The target is an integrase SAM-like N-terminal domain-containing protein from unclassified Deltaproteobacteria, and the chain used here may be only one domain of it. Domains of this family typically help tyrosine recombinases hold DNA. Every structure and every binding outcome below is computed, not measured, so whether any of these designs really binds is unknown.

Target sequence: MSLANRMQQHWNEVKIFMKKEWPRFSGTTLQSINGNFDRFLFYLKDNYNNFPLEEAIARQKIQNFLNKLENLPE

The binder is a nanobody, a single antibody domain that usually grips its target with three loops, CDR1, CDR2 and CDR3. Its residues are numbered sequentially along the chain.

Starting binder sequence: EVQLVESGGGLVQPGGSLRLSCAASGGTSSSNVMGWFRQAPGKEREFVAAIDIRSGRTAYADSVKGRFTISADNSKNTAYLQMNSLKPEDTAVYYCAKLYPFFNYDWGQGTLVTVSS

Here is the predicted structure of the unmutated complex.
Amino acid sequence: MSLANRMQQHWNEVKIFMKKEWPRFSGTTLQSINGNFDRFLFYLKDNYNNFPLEEAIARQKIQNFLNKLENLPE
Amino acid sequence: EVQLVESGGGLVQPGGSLRLSCAASGGTSSSNVMGWFRQAPGKEREFVAAIDIRSGRTAYADSVKGRFTISADNSKNTAYLQMNSLKPEDTAVYYCAKLYPFFNYDWGQGTLVTVSS
């Protein structure tokens, strides 16, 4: 199952995680993301500097978080 | 067009150290971010570390934090990965990359690191 699909499936938990990890995301931004990974990347680029670096970090953090939720740590 | 040339791979015993280098040449400087990825046999290529050579900001995969250090020499367009306390699970082909938005990366040819007793 793709990272994008896994994120959508667990959006309620990921939303809370994103709020902690990327504090510049407002509640309105999180609602607009609505579990969509491409929208997440769009807002990440808009709200954070060094997007290629932040994008790589973000993918890793989301993957690690989802692996923990699915009870399989990396 | 950008060319990335990795060097420094080899065979090392567990607990040992290696230093990888990646020299970038050609092309335009449209990205300030260089990174290292690795691919073990039968596995997906995975993120190891990256550095923004302008700001000095770095990032590491959890599996290598505290053991690996990425650095750069902006005057030479070169990134370095110092790998300490190597483990057999670090065995992989290590790829240098120049990172552009939305996972649009330029890749080097790879350098093999083998950690085995």

The target site is mostly helical. Its greasy part includes Phe37, Leu41, Phe42, Phe51, Pro52, Leu53, Ala56 and Ile57. Around these lie charged and polar residues: Lys45, Glu54, Glu55, Arg59, Gln60, Lys61 and Asn64 in helices, and Asn50 and Glu74 in loops.

In the starting model, CDR3 supplies Pro101 against target Phe51 and Pro52, Phe102 against Leu41, Lys45 and Phe51, and Phe103 against Leu41, Glu55 and Arg59. The backbones of Phe102 and Phe103 also hydrogen-bond to Glu55. From CDR2, Arg57 lies against Leu53 and forms a salt bridge with Glu54, while Ala59 meets Ile57. Val33 in CDR1 covers Pro52 and Leu53. Two framework residues complete the contact: Phe47 against Ala56, and Asp62 hydrogen-bonded to Asn64. At each step, substitutions are made in the best design so far, called the template.

The first step changes two CDR2 residues, Asp52Glu and Ser55Asp. Position 52 lies near target Asn50 and Leu53, and position 55 near Asn50. Does extra length or extra charge help here?

Result: Computed binding is essentially unchanged, and the template stays. Glu52 makes fuller contact with Asn50 than Asp52 did but no longer touches Leu53, while Asp55 still only grazes Asn50. Glutamate keeps aspartate's charge and is just slightly longer, which probably makes this a mild exchange.

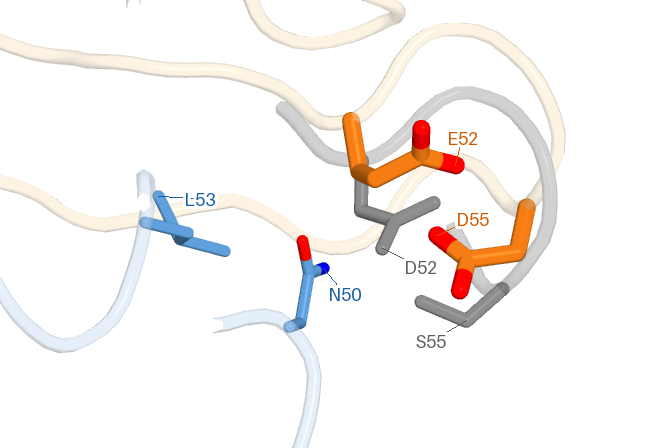
Close-up of Asp52Glu and Ser55Asp with target residues Asn50 and Leu53; the old side chains are gray, the new ones orange and the target's residues blue. In every panel, a dashed line is a polar contact in that particular model; the description keeps to bonds found in a majority of the models.

Next come Arg54Lys in CDR2 and Pro101Ile in CDR3. Arg54 has no steady partner on the target, whereas Pro101 rests on Phe51 and Pro52. Can isoleucine replace the proline?

Result: The pair is predicted to bind worse, so neither substitution is kept. The variant's binding pose is uncertain, so its new contacts cannot be read. Pro101 had more contact to lose than Arg54, but the step does not separate the two.

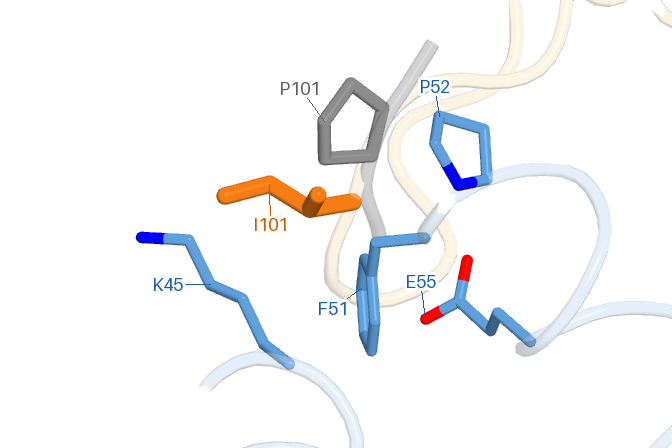
Close-up of Pro101Ile with target residues Lys45, Phe51, Pro52 and Glu55.

What if two neighbouring CDR3 contacts change together, through Pro101Thr and Phe103Ile? The proline covers Phe51 and Pro52; the phenylalanine sits against Leu41, Glu55 and Arg59.

Result: This double substitution underperforms the template in silico and is dropped. No reliable pose emerges for it. Threonine is more polar than proline, and isoleucine lacks phenylalanine's aromatic ring, so a poorer fit to this greasy surface is a plausible reason, though the blame cannot be divided.

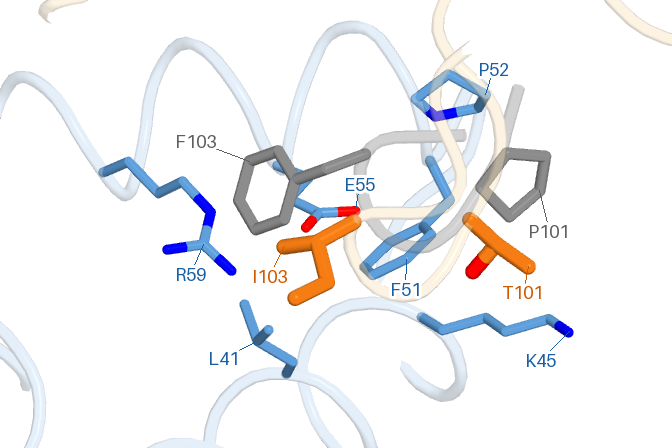
Close-up of Phe103Ile and Pro101Thr with target residues Leu41, Lys45, Phe51, Pro52, Glu55 and Arg59.

The following step pairs Arg57Thr in CDR2 with Leu99Val in CDR3. Arg57 covers Leu53 and pairs with the negative charge of Glu54; Leu99 only grazes Pro52 and Ala56. How much does the interface depend on them?

Result: The modelled interaction gets weaker, and the template is unchanged. The variant cannot be placed with confidence, but threonine carries no charge and so cannot form the salt bridge to Glu54. That loss probably contributes, although Leu99Val may matter too.

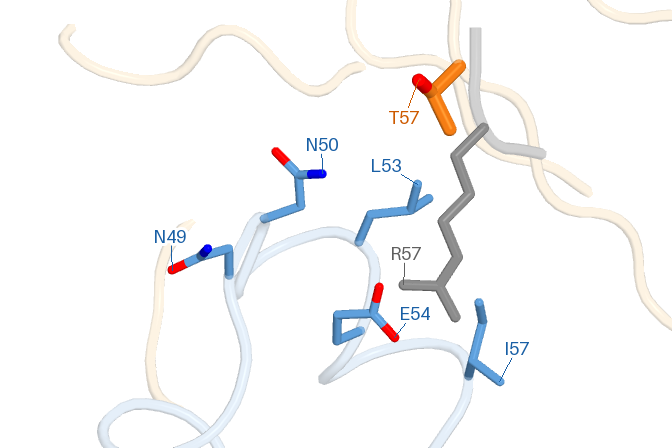
Close-up of Arg57Thr with target residues Asn49, Asn50, Leu53, Glu54 and Ile57.

Now Ser31Thr in CDR1 joins Phe102Trp in CDR3. Ser31 has no steady contact, while Phe102 lies among Leu41, Lys45 and Phe51. Is there room for a larger aromatic ring?

Result: The pair outperforms the template in silico, and both substitutions are carried forward. Trp102 keeps the same three neighbours and the backbone hydrogen bond to Glu55, and Thr31 gains a light touch on Pro52. These contacts barely differ from the old ones, so they do not explain the gain or show which substitution provides it.

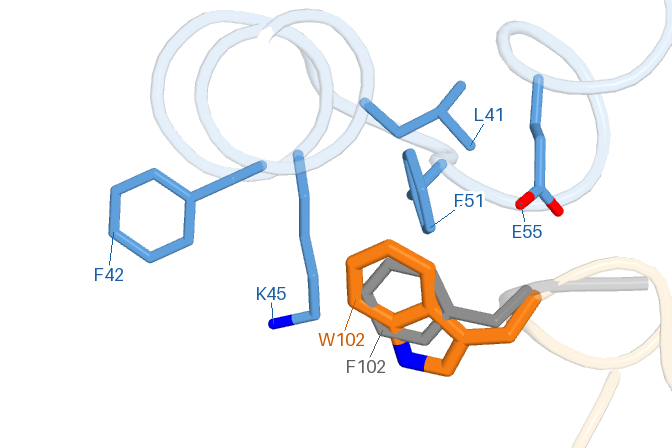
Close-up of Phe102Trp with target residues Leu41, Phe42, Lys45, Phe51 and Glu55.

With that template, Pro101Arg and Tyr105Leu are tried together in CDR3. Pro101 still covers Phe51 and Pro52, and Tyr105 lightly touches Ala56. Would a long, charged side chain suit position 101?

Result: The combination is predicted to be severely damaging, and the template stays. Its pose is unclear. Placing a positive charge where proline met two nonpolar residues is a likely problem, but the loss of Tyr105 could also contribute.

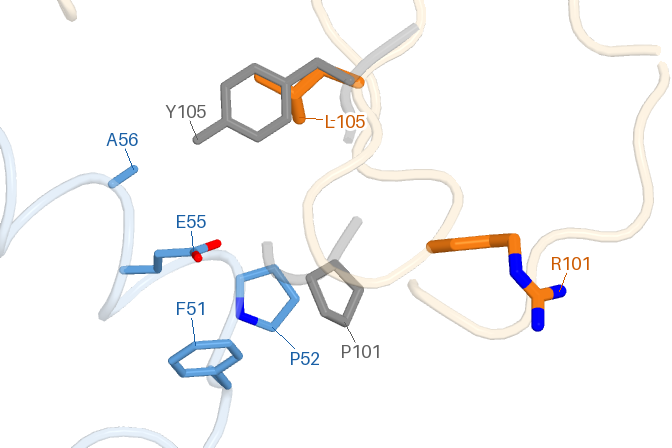
Close-up of Pro101Arg and Tyr105Leu, laid onto the earlier design's pose, with target residues Phe51, Pro52, Glu55 and Ala56.

Leu99Ile and Phe103Tyr are subtler CDR3 substitutions. Leu99 brushes Pro52 and Ala56, while Phe103 now reaches Phe37 as well as Leu41, Glu55 and Arg59. Does one added hydroxyl matter?

Result: Computed binding goes down, and neither change is adopted. Without a dependable pose, the lost contacts cannot be identified. Tyrosine's polar hydroxyl may sit poorly beside Phe37 and Leu41, but Leu99Ile was changed at the same time.

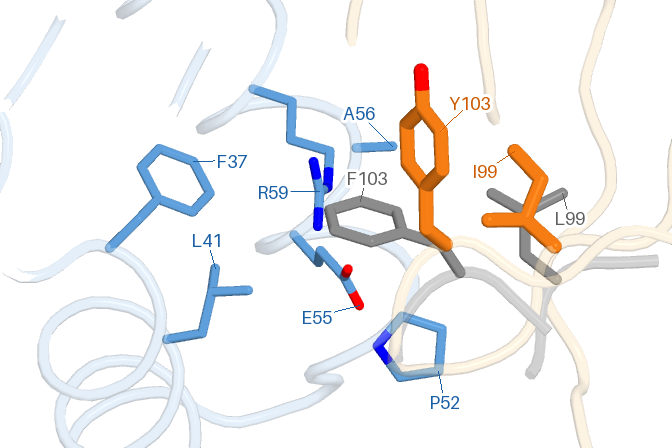
Close-up of Phe103Tyr and Leu99Ile with target residues Phe37, Leu41, Pro52, Glu55, Ala56 and Arg59.

Consider Ala50Pro in CDR2 with Tyr100Thr in CDR3. Ala50 just reaches Leu53, and Tyr100 just reaches Pro52 and Glu55. Are such light contacts expendable?

Result: Not in this pairing: it is predicted to bind far worse, and the template is retained. The model gives no trustworthy pose. Proline restricts the backbone and threonine removes an aromatic ring, so either could be responsible.

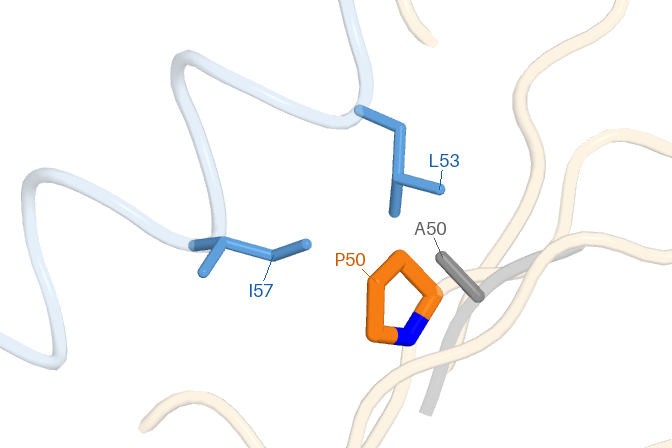
Close-up of Ala50Pro with target residues Leu53 and Ile57.

Tyr100Val tests the CDR3 tyrosine alone. Can a small greasy residue stand in for a side chain that only skims Pro52 and Glu55?

Result: The modelled interaction becomes far weaker, and Tyr100 remains. This time a single substitution accounts for the whole drop. The light contacts do not explain its size, and the variant's own pose is unsettled; the lost aromatic ring may matter in ways the contacts do not show.

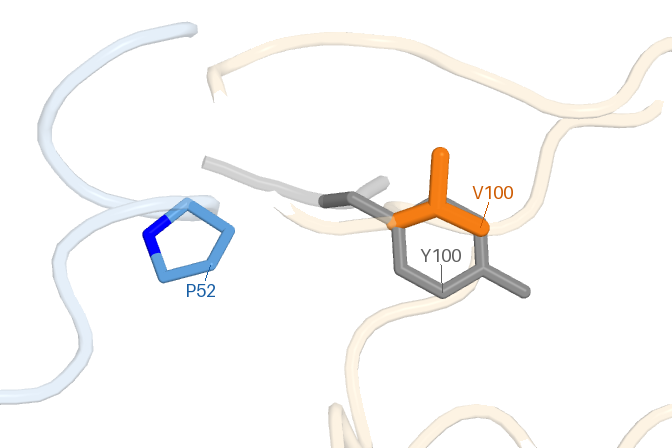
Close-up of Tyr100Val, laid onto the earlier design's pose, with target residue Pro52.

Thr31Asp in CDR1 is then combined with Ala59Tyr in CDR2. Thr31 lightly touches Pro52, and Ala59 meets Leu53 and Ile57. What might a much larger side chain reach from position 59?

Result: The pair is predicted to be advantageous, and both changes join the template. Tyr59 keeps Ile57, gives up Leu53 and adds Gln60 and Lys61, while Asp31 has no steady contact. Tyrosine's greater size plausibly accounts for the wider reach, but the gain belongs to the pair. There are costs too: Phe47 loses Ala56, and Asp62 now lies near the like-charged Glu74.

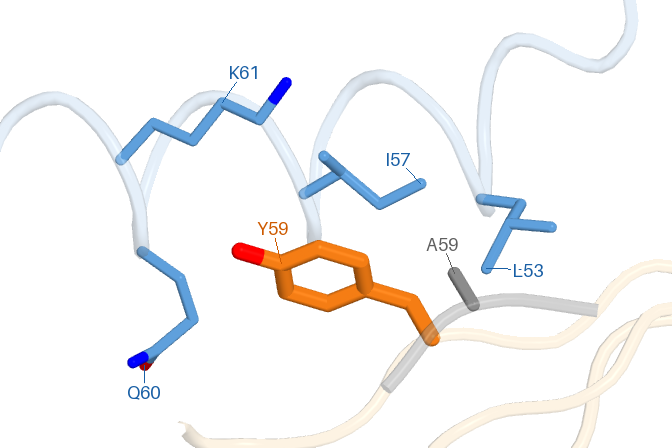
Close-up of Ala59Tyr with target residues Leu53, Ile57, Gln60 and Lys61.

What follows from Tyr100Gly together with Trp102Phe, both in CDR3? Tyr100 skims Pro52 and Glu55; Trp102 covers Leu41, Lys45 and Phe51.

Result: This variant falls far below the template in silico, so both residues are restored. Its pose is not reliable. Glycine removes the whole tyrosine side chain, a probable cause given the earlier loss with Tyr100Val alone, but this step cannot isolate it.

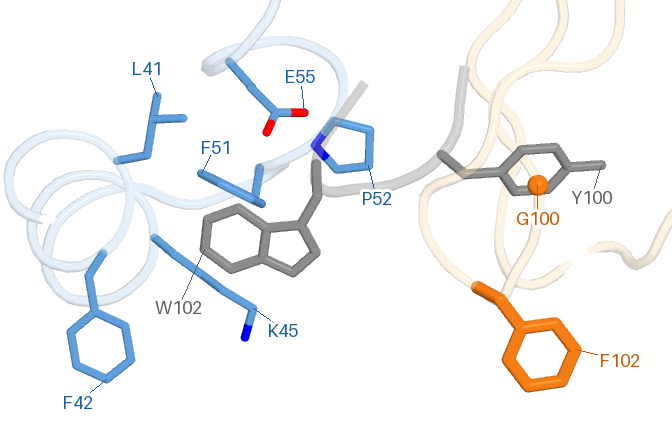
Close-up of Trp102Phe and Tyr100Gly, laid onto the earlier design's pose, with target residues Leu41, Phe42, Lys45, Phe51, Pro52 and Glu55.

Ala50Val is tested by itself in CDR2, where alanine only just reaches Leu53. Do two extra methyl groups help or crowd the site?

Result: Computed binding goes up by a large margin, and Val50 enters the template. Valine makes fuller contact with Leu53, consistent with a larger nonpolar side chain meeting a nonpolar partner. Asp52 loses its contact with Asn50, evidently a price worth paying in the model.

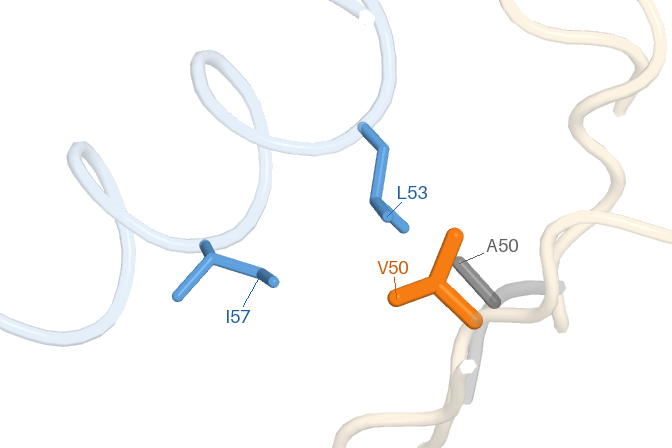
Close-up of Ala50Val with target residues Leu53 and Ile57.

Pro101Ile returns, now alone and in the improved template. Does isoleucine fare differently against Phe51 and Pro52?

Result: No, it is predicted to bind far worse, and Pro101 stays. Ile101 keeps Phe51 and gains Lys45 but loses Pro52, while neighbouring Trp102 loses Phe42. Isoleucine is also greasy, so nonpolar character alone seems insufficient; proline's shape may be what suits this spot.

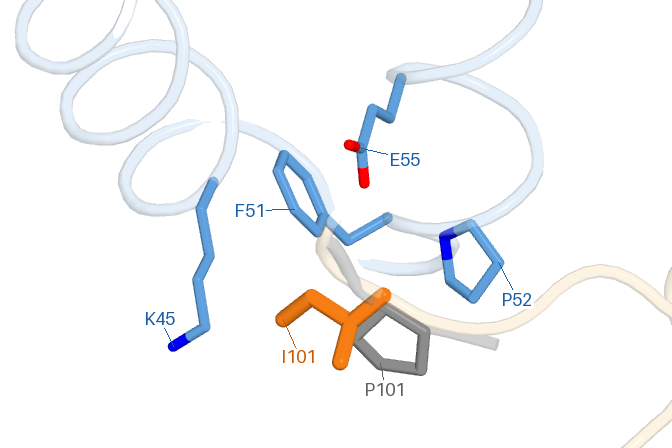
Close-up of Pro101Ile with target residues Lys45, Phe51, Pro52 and Glu55.

Two charges arrive next: Tyr59Arg in CDR2 and Pro101Glu in CDR3. Tyr59 covers Ile57, Gln60 and Lys61, and Pro101 covers Phe51 and Pro52. Can charge replace these contacts?

Result: The two together are predicted to be strongly damaging, and the template stands. No firm pose is available. Arg59 would bring positive charge near Lys61, and Glu101 would set a charge against nonpolar residues; both are plausible faults, but neither is isolated.

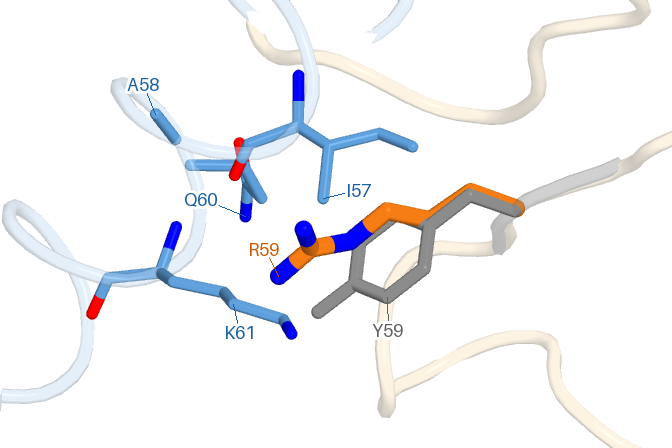
Close-up of Tyr59Arg, laid onto the earlier design's pose, with target residues Ile57, Ala58, Gln60 and Lys61.

Arg54Gly removes a long, charged CDR2 side chain that has no steady target contact. Is anything lost?

Result: The substitution is predicted to be tolerated, with binding about level, so the template keeps Arg54. Glycine has no steady contact either, which fits the absence of a clear effect.

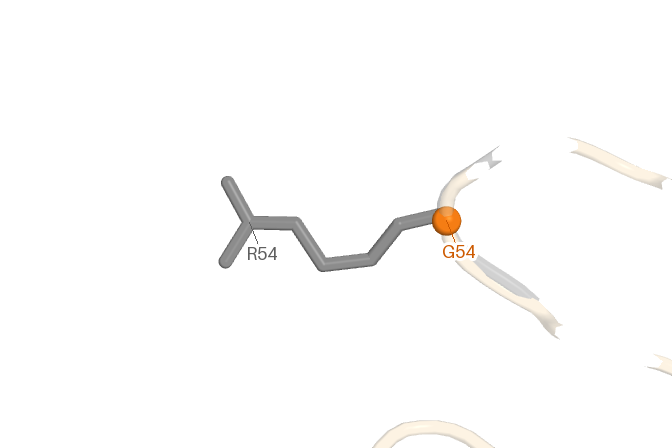
Close-up of Arg54Gly, with no target residue close enough to be drawn.

Pro101Ala and Phe103Tyr next alter two CDR3 contacts. The proline faces Phe51 and Pro52, the phenylalanine Leu41, Glu55 and Arg59. Are these milder replacements acceptable?

Result: The modelled interaction gets much weaker, and both originals remain. Ala101 keeps Phe51 but loses Pro52. Tyr103 keeps Arg59 and its backbone hydrogen bond to Glu55 but loses Leu41. Less nonpolar contact is a reasonable explanation, shared between the two.

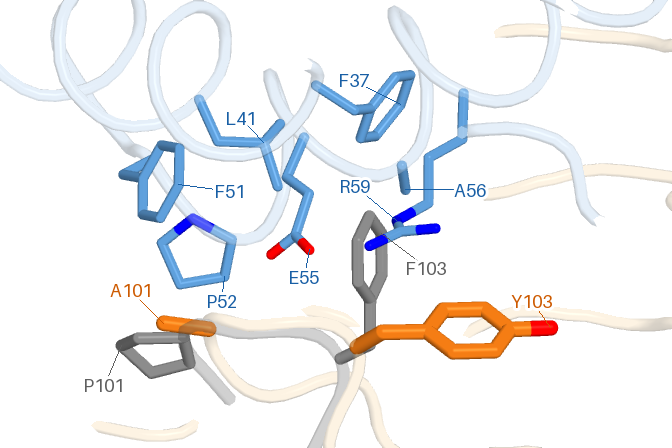
Close-up of Phe103Tyr and Pro101Ala with target residues Phe37, Leu41, Phe51, Pro52, Glu55, Ala56 and Arg59.

Finally, Val33Ala in CDR1 is paired with Trp102Phe in CDR3. Val33 covers Pro52 and Leu53; Trp102 covers Leu41, Phe42, Lys45 and Phe51. Does trimming both side chains cost anything?

Result: The model finds no meaningful difference, and the template is kept. Both smaller residues retain their listed partners, including the backbone hydrogen bond from position 102 to Glu55. Val50 also gains Ile57 and Leu99 gains Pro52, which may offset the loss of bulk.

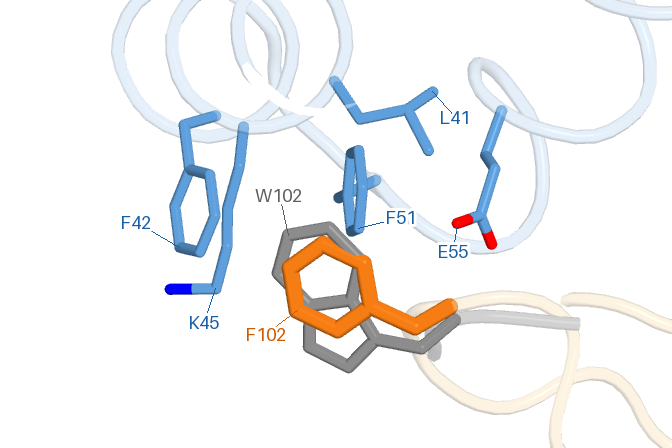
Close-up of Trp102Phe with target residues Leu41, Phe42, Lys45, Phe51 and Glu55.

The overall best is therefore the template formed when Ala50Val was accepted. It differs from the start by Ser31Asp, Ala50Val, Ala59Tyr and Phe102Trp, and it is predicted to bind far better.

Final binder sequence: EVQLVESGGGLVQPGGSLRLSCAASGGTSSDNVMGWFRQAPGKEREFVAVIDIRSGRTYYADSVKGRFTISADNSKNTAYLQMNSLKPEDTAVYYCAKLYPWFNYDWGQGTLVTVSS

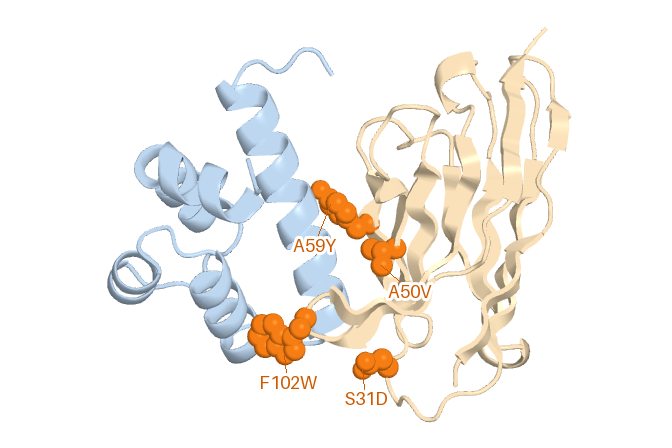
The whole final complex, with the target pale blue, the binder pale orange and the side chains that differ from the start shown as orange spheres.

What does this target want from a binder? The predictions favor a compact, mostly nonpolar CDR3. Proline at 101, against Phe51 and Pro52, is the firmest lesson there: isoleucine alone is far worse, and every pair that replaces the proline also loses. Tyrosine at 100 looks equally important, since valine alone is far worse, though its few contacts do not say why. Position 102 needs a large aromatic residue, but tryptophan's advantage over phenylalanine is unsettled. Phenylalanine at 103 is favored beside Leu41 and Arg59, although its replacements were only tested in pairs.

In CDR2, valine at 50 is the clearest gain, giving Leu53 a fuller nonpolar partner. Tyrosine at 59 is favored for reaching Ile57, Gln60 and Lys61, with credit shared with Asp31. Arginine at 57 is worth keeping for its salt bridge with Glu54, though its loss was never tested alone. Position 54 appears free to vary, at least to glycine. The changes to avoid first are any replacement of Pro101 or Tyr100; charge at position 101 and proline at position 50 also look risky, but only from paired tests.